Side-chain replacements in a nanobody directed at a GIY-YIG domain protein

The surface covered by the nanobody comprised a helix bearing charged side chains, an adjacent and largely hydrophobic strand, and a loop near the C-terminus. It belonged to a GIY-YIG domain-containing protein from candidate division MSBL1. All structures were computed, and every change in binding came from a model's assessment of those predicted interfaces, with nothing measured.

Target sequence: MYYVYMLRLSDNSIYTGFTSDLEGRIKAHKSGRGSKYVKGRLPLKLVYVEKHKSRSEVMHRENQIKKWSKEKKEKLIQNQKPLKP

Starting nanobody: QVQLQESGGGLVQAGGSLRLSCAASGTIFSILSDGWYRQAPGKQREWVAGIWRSGNTDYADFVKGRFTISRDNAKNTVFLQMNSLKPEDTAVYYCNRDGFTENGRPGPWGKGTQVTVSS

In silico complex, binder last:
């Protein structure tokens, strides 16, 4: 299982990434052991996650999203549907 | 509007213990984890501990073995048991939840609770 995720950074920017280990990757980012870009902009909030079955699907999706304006990424975040409690 | 409220802070001698609580006043749809952070004067806010939707827990190296995070889903409350406290643990402690409110906005930071550890 693969994931596309978005982080809200301390400068209010959006960081997009993908991973096969969501808990491990987000722990790394939160603890300052992820990317240098994210480390310089802590604290972060995880604001969006998508599941994908294959690496090729998640890489394609991440590449799509990375071309988007911040406004389009914000709309995706704002339009995500609540899960039942 | 959803609010987070931290409590349980205070002044304690080195070696002592405190239990922090974080309660939410509304619904946050969890995505991944709930966590505790801290900020000492002049420093960045740093991650301390997390509890995942799976129930797994993780800790920053500087608190491992001394702090325990837990969650009471029925009360919508997250706790941080802090044992063997050191002066370097002095900070404002914040909770945050990886999730969103009904309007799709990220869950808020709490107001924080002061922890002061004297030697």
């Amino acid at each position: 299982m693969y994931y596309v995720y978005m982080l809200r950074l301390s400068d209010n920017s959006i960081y997009t990434g993908f991973t096969s280990d969501l808990e491990g990757r987000i722990k790394a980012h939160k603890s300052g052991r992820g990317s240098k870009y994210v480390k310089g902009r802590l604290p972060l909030k995880l604001v969006y996650v998508e599941k994908h079955k294959s690496r090729s699907e998640v890489m394609h999706r991440e590449n799509q999203i990375k071309k988007w304006s911040k406004e389009k990424k914000e709309k995706l975040i704002q339009n995500q549907k609540p899960l039942k409690p | 509007q959803v609010q987070l409220q931290e409590s349980g802070g205070g002044l304690v001698q080195a070696g002592g213990s405190l239990r922090l609580s974080c309660a939410a006043s509304g619904t946050i749809f969890s995505i991944l984890s709930d966590g505790w952070y801290r900020q000492a004067p002049g420093k960045q806010r740093e991650w301390v501990a997390g509890i995942w939707r799976s129930g797994n827990t993780d800790y920053a190296d500087f608190v491992k073995g001394r702090f325990t995070i837990s969650r009471d889903n029925a009360k919508n409350t997250v706790f941080l048991q802090m044992n063997s406290l050191k002066p370097e643990d002095t900070a404002v402690y914040y909770c945050n939840r990886d999730g969103f409110t009904e309007n799709g906005r990220p869950g808020p930071w709490g107001k924080g609770t002061q922890v002061t550890v004297s030697s």

Residues are numbered sequentially along each chain, without an antibody numbering scheme. Initially, the nanobody's Leu32 and Trp52 lay against the target helix, where Asp58 and Asp98 formed salt bridges with Lys27 and Lys30, respectively. Its Ile31 and Pro106 rested on the strand, and Phe29 and Phe100 on the loop. Each trial was built on, and compared with, the running best.

The first trial combined Ile31Phe, Leu32Ile, Trp52Phe and Pro106Arg and was predicted to be deleterious. The original side chains had made nonpolar contacts across the helix and strand, including the target's Ile26 and Val47. The variant could not be placed reliably, so no single replacement could be blamed.

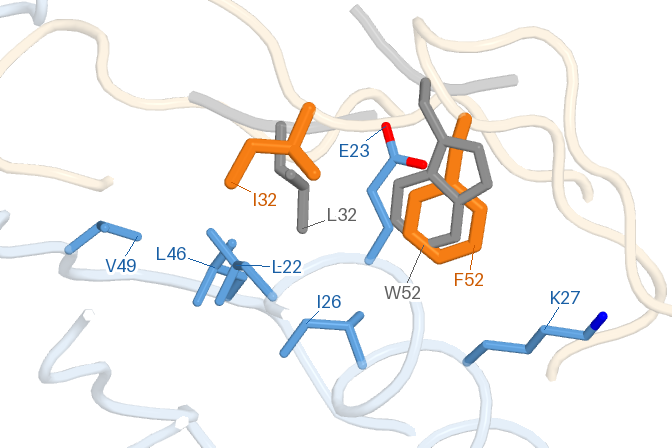
Trp52Phe and Leu32Ile near the target's Leu22, Glu23, Ile26 and Lys27, with old side chains gray, new ones orange and target residues blue. Each close-up shows one of several predicted models, with close polar atoms joined by dashes; the text counts only contacts that most of the models share.

Ile31Leu, Trp52Tyr, Asn103Asp and Gly104Ser together were also predicted to be deleterious. Ile31 had contacted the target's Val47 and Val49, while the two CDR3 positions only grazed the region of its Gln78. Although the replacements were chemically modest, no dependable binding mode emerged.

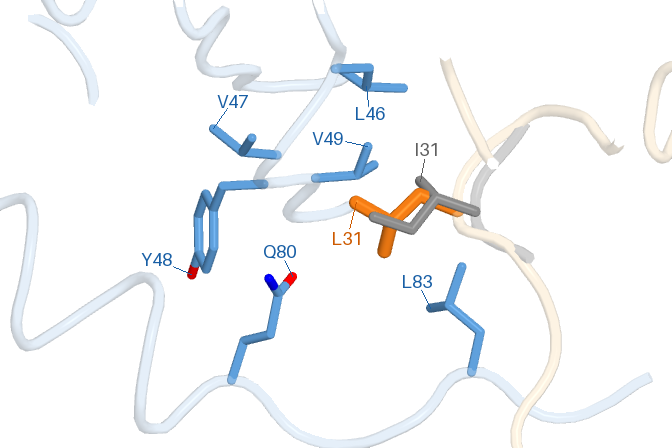
Ile31Leu beside the target's Val47, Tyr48 and Val49.

For Trp52Lys with Phe100Asn, the prediction was deleterious. The binder's position became uncertain, perhaps because polar side chains replaced rings that had covered both the target helix and Gln80 to Pro82. Lysine would also bring a positive charge close to the target's Lys27.

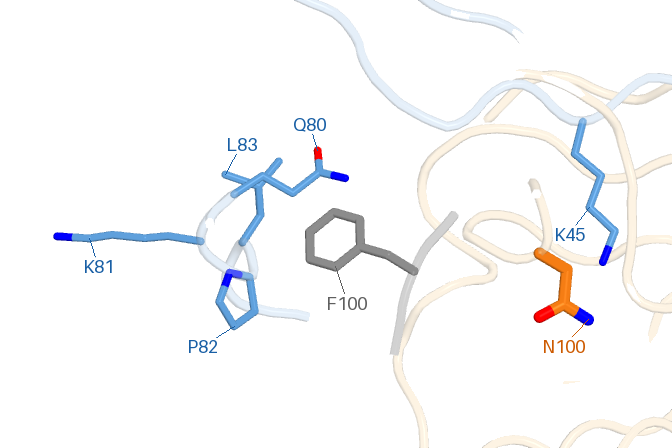
Phe100Asn laid onto the earlier design's pose, near the target's Gln80, Lys81 and Pro82.

The next trial, Asp98Asn with Phe100Tyr, was predicted to be deleterious. Asparagine could not retain the salt bridge to the target's Lys30, and tyrosine added a hydroxyl to a nonpolar ring. Either might explain why the complex was no longer modelled with confidence.

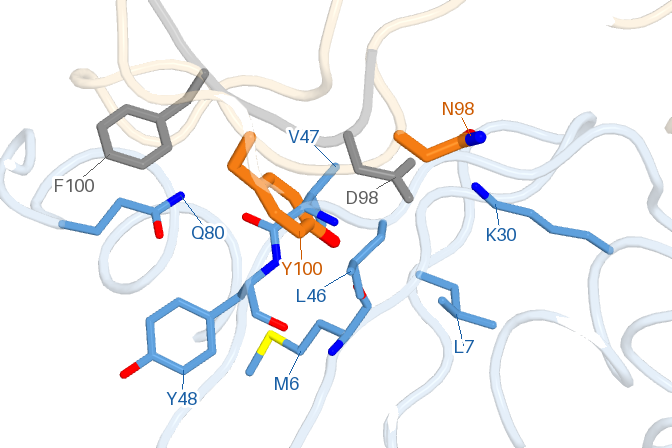
Phe100Tyr and Asp98Asn laid onto the earlier design's pose, near the target's Lys30, Leu46 and Gln80.

Trp52Gln, Asp98Val, Gly104Val and Pro106Trp were jointly predicted to be deleterious. They removed a ring from the helix contact and the charge facing the target's Lys30, while adding bulk to CDR3. No trustworthy structure was available to separate these effects.

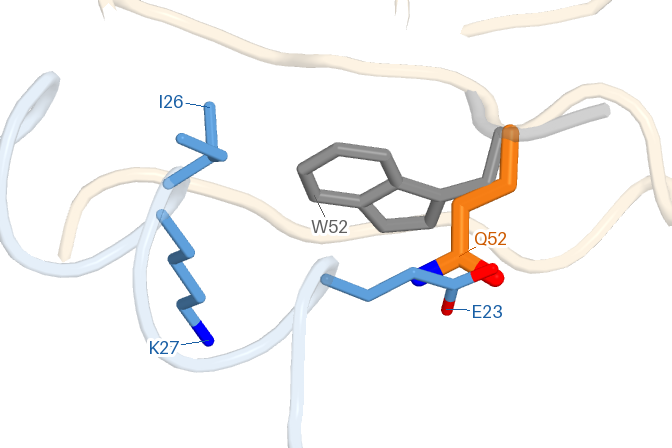
Trp52Gln laid onto the earlier design's pose, beside the target's Glu23, Ile26 and Lys27.

Asn56Ser with Gly107Phe was predicted to be beneficial and became the running best. Whereas Asn56 in CDR2 had only brushed the target's Glu23, serine hydrogen-bonded to Lys27. Position 107 kept its backbone hydrogen bond to the target's Lys45, and the binder shifted so that Arg97 made another. Its Leu32 moved from Leu46 toward Glu23, Ile31 left Val47, and Ser33 lost its bond to Lys30. The new hydrogen bonds may have outweighed these losses, but neither replacement was tested alone.

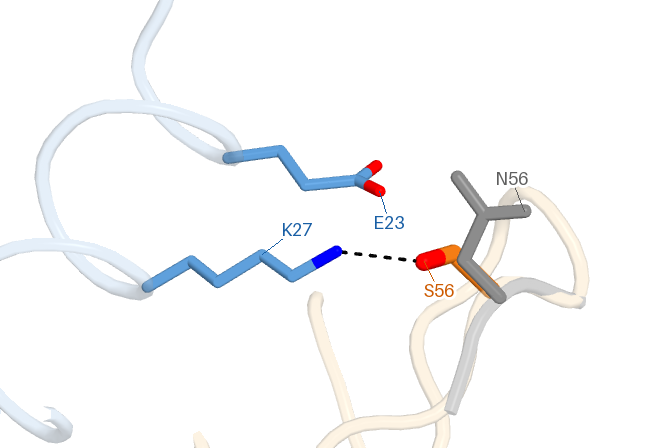
Asn56Ser near the target's Glu23 and Lys27, with the old binder laid onto the new pose.

On its own, Trp52Tyr was predicted to be beneficial, and it was carried forward. The smaller ring stayed against the target's Glu23 and Lys27 but gave up Ile26 and Lys30. The binder's Ser54 gained a backbone hydrogen bond to Glu23, and Trp47 met the target's Ser31, suggesting that tyrosine let its neighbours settle against the helix. The second trial's outcome therefore probably reflected the accompanying replacements or the earlier background.

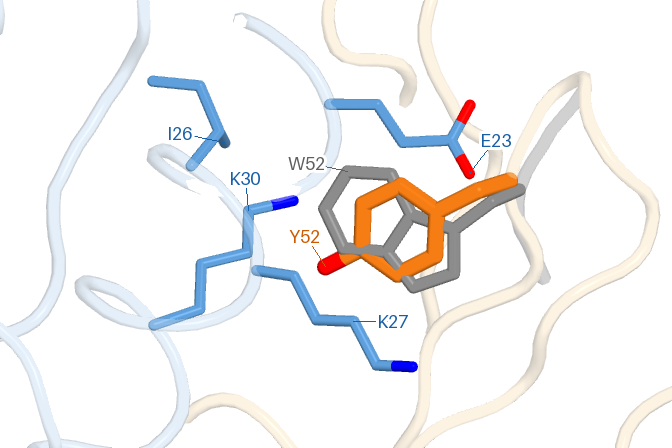
Trp52Tyr against the target's Glu23, Ile26, Lys27 and Lys30.

Leu32Ile with Asp98Glu was predicted to be neutral and was not retained. Isoleucine in CDR1 kept the target's Leu22 and Glu23 but lost Ile26. Glutamate, one methylene longer than aspartate, formed salt bridges with both Lys30 and Lys45 and hydrogen-bonded to the backbone of Leu46. These richer polar contacts brought no evident net gain.

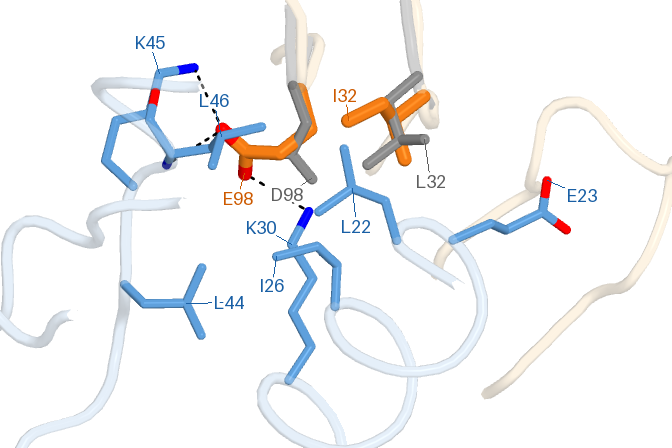
Asp98Glu and Leu32Ile near the target's Leu22, Ile26, Lys30 and Lys45.

When Leu32Ile and Asp98Glu were joined by Phe29Ser and Thr57Ile, the set was predicted to be beneficial, and all four entered the running best. Glu98 again bridged the target's two lysines and now also lay against Leu46, while Phe107 lost its backbone bond to Lys45. Comparison with the preceding trial pointed to the added pair, but their contacts did not explain the gain. Ser29 lost phenylalanine's marginal contact with the target's Pro82, and Ile57, like threonine, scarcely reached Lys27.

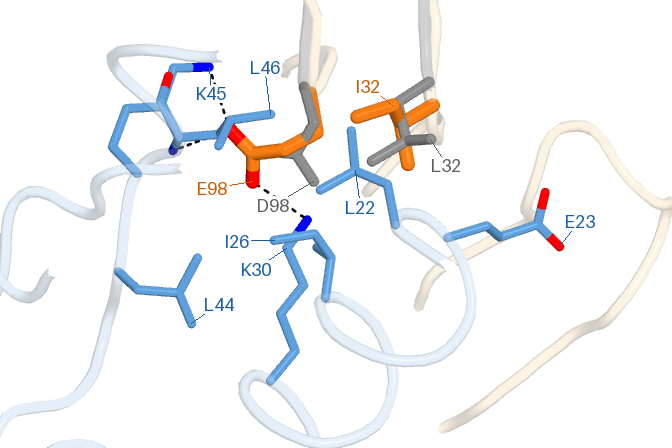
Asp98Glu and Leu32Ile amid the target's Leu22, Glu23, Lys30, Lys45 and Leu46.

Ile32Gln with Arg105His was predicted to be strongly deleterious. No reliable complex was obtained. Glutamine put a polar group where isoleucine had met the target's Leu22, and histidine was probably too short to reproduce arginine's hydrogen bonds to the backbone of Ile77 and Gln78.

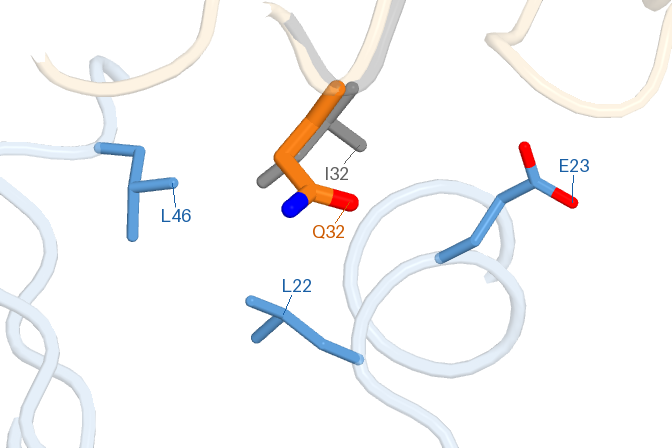
Ile32Gln near the target's Leu22, Glu23 and Leu46.

The pairing of Glu102Asp and Phe107Leu was predicted to be deleterious. Both positions remained peripheral, near the target's Pro82 and Lys45, respectively. The binder's Glu98, however, lost its close packing with Lys45 and Leu46, suggesting an indirect effect through the shape of CDR3.

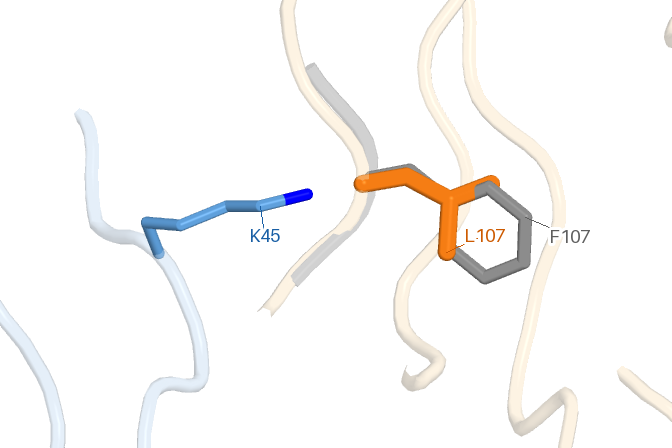
Phe107Leu beside the target's Lys45.

Phe100Arg alone was predicted to be strongly deleterious. In the running best, this CDR3 ring lay along the target strand from Leu46 to Val49 and against Gln80. With arginine the binder had no well-defined placement, plausibly because a flexible, charged side chain suited this largely hydrophobic patch poorly.

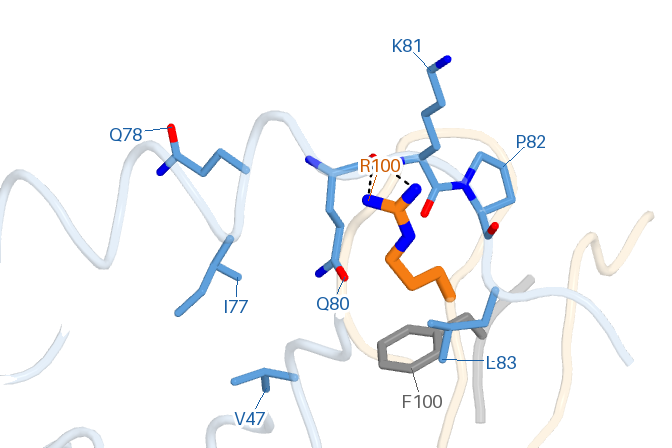
Phe100Arg near the target's Val47, Ile77 and Gln80.

A strongly deleterious effect was predicted for Tyr52Phe with Phe107Thr. Phenylalanine retained the contacts with the target's Glu23 and Lys27, and Thr107 made a backbone hydrogen bond to Lys45. Elsewhere the binder's Ile32 left Leu22 and Glu23, and Arg97 lost its bond to Lys45. New contacts from Ser30 to Leu83 and from Arg53 to Glu23 apparently did not compensate. The loss of the hydroxyl could not be separated from the change at position 107.

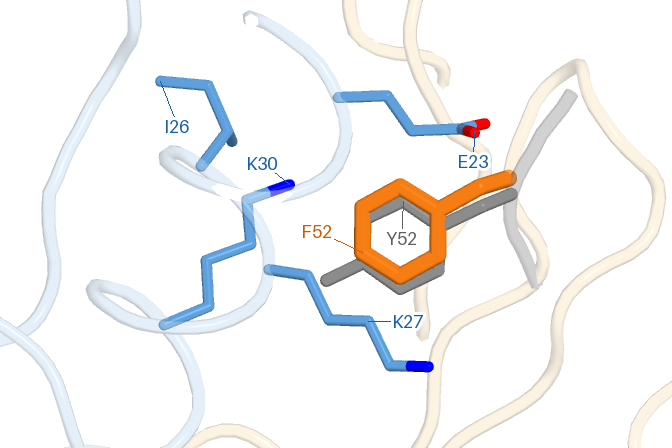
Tyr52Phe against the target's Glu23, Ile26, Lys27 and Lys30.

Ser30Leu was predicted to be neutral, leaving the running best unchanged. Leucine turned a glancing contact with the target's Leu83 into a close one, but hydrophobic contact at this edge appeared to add little.

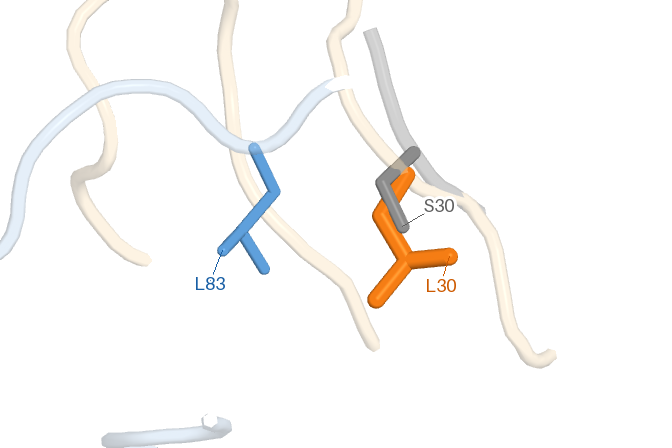
Ser30Leu beside the target's Leu83.

In combination, Ile32Leu, Ser33Lys, Tyr52Asp and Arg53His were predicted to be strongly deleterious. Ser33 had regained its hydrogen bond to the target's Lys30, so lysine there would confront a like charge, as would Asp52 beside Glu23. Such repulsion was a plausible cause, although the variant's placement was too uncertain to show it.

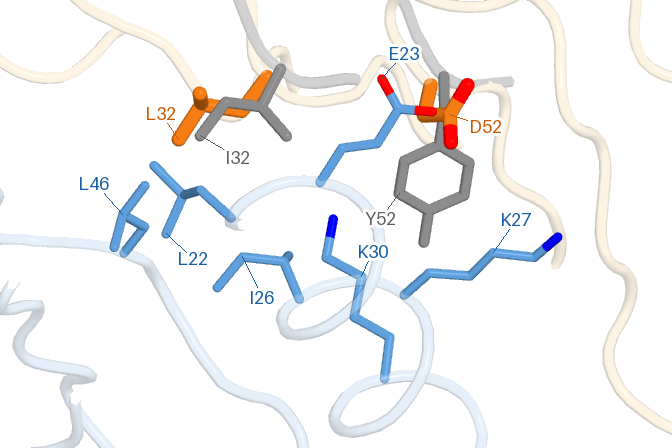
Ile32Leu and Tyr52Asp laid onto the earlier design's pose, near the target's Leu22, Glu23 and Lys27.

Arg105Ala with Pro106Val was predicted to be strongly deleterious. Alanine touched the target's Tyr48 but lost the bonds to Ile77 and Gln78, while valine kept Val47 without Lys45. The binder moved, and its Phe100 left Leu46, Val47 and Tyr48 for Leu22 and Lys51. Arginine's anchoring and proline's rigidity may together have held the ring on the strand.

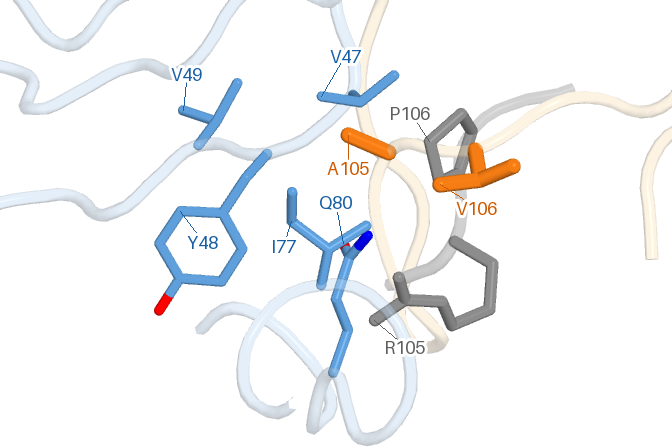
Arg105Ala and Pro106Val near the target's Val47, Tyr48 and Ile77, with the old binder laid onto the new pose.

For Ile32Thr, Ser33Thr, Glu98Met and Phe100Leu, the prediction was strongly deleterious. No credible arrangement was found. Methionine could not pair with the target's Lys30 and Lys45, and the smaller residues at 32 and 100 probably covered less hydrophobic surface.

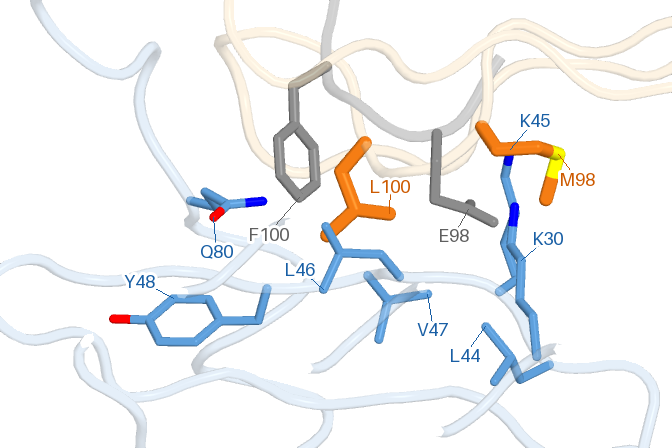
Phe100Leu and Glu98Met laid onto the earlier design's pose, near the target's Lys30, Lys45, Leu46 and Val47.

The best design overall came from the ninth trial and carried Phe29Ser, Leu32Ile, Trp52Tyr, Asn56Ser, Thr57Ile, Asp98Glu and Gly107Phe. Its interface was modelled with confidence, and it was predicted to bind far better than the starting nanobody.

Final sequence: QVQLQESGGGLVQAGGSLRLSCAASGTISSIISDGWYRQAPGKQREWVAGIYRSGSIDYADFVKGRFTISRDNAKNTVFLQMNSLKPEDTAVYYCNREGFTENGRPFPWGKGTQVTVSS

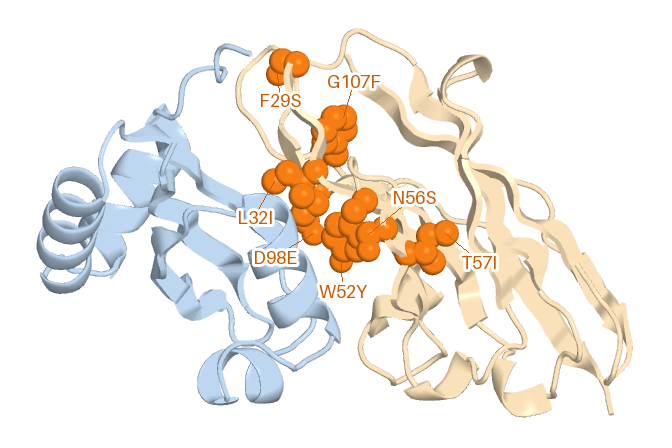
The final complex, with the target pale blue, the binder pale orange and the side chains that differ from the start as orange spheres.

Against this target, the predictions favored a binder spanning helix and strand. On the helix they favored tyrosine at binder position 52 against Glu23 and Lys27, an aliphatic residue at 32 against Leu22, and small hydrogen-bonding residues at 33, 54 and 56. In CDR3 they favored an acid at 98 facing Lys30 and Lys45, phenylalanine at 100 on the strand, Arg105 reaching the backbone of Ile77 and Gln78, and Pro106 on Val47. Phe107 was also worth retaining, despite little direct contact. The support was most direct for positions 52 and 100, where single replacements were tested. Extra hydrophobic bulk at 30 offered no predicted advantage, and the changes to avoid were a positive charge at 100, loss of the acid at 98, and charged or polar substitutes for the ring at 52 or the aliphatic side chain at 32.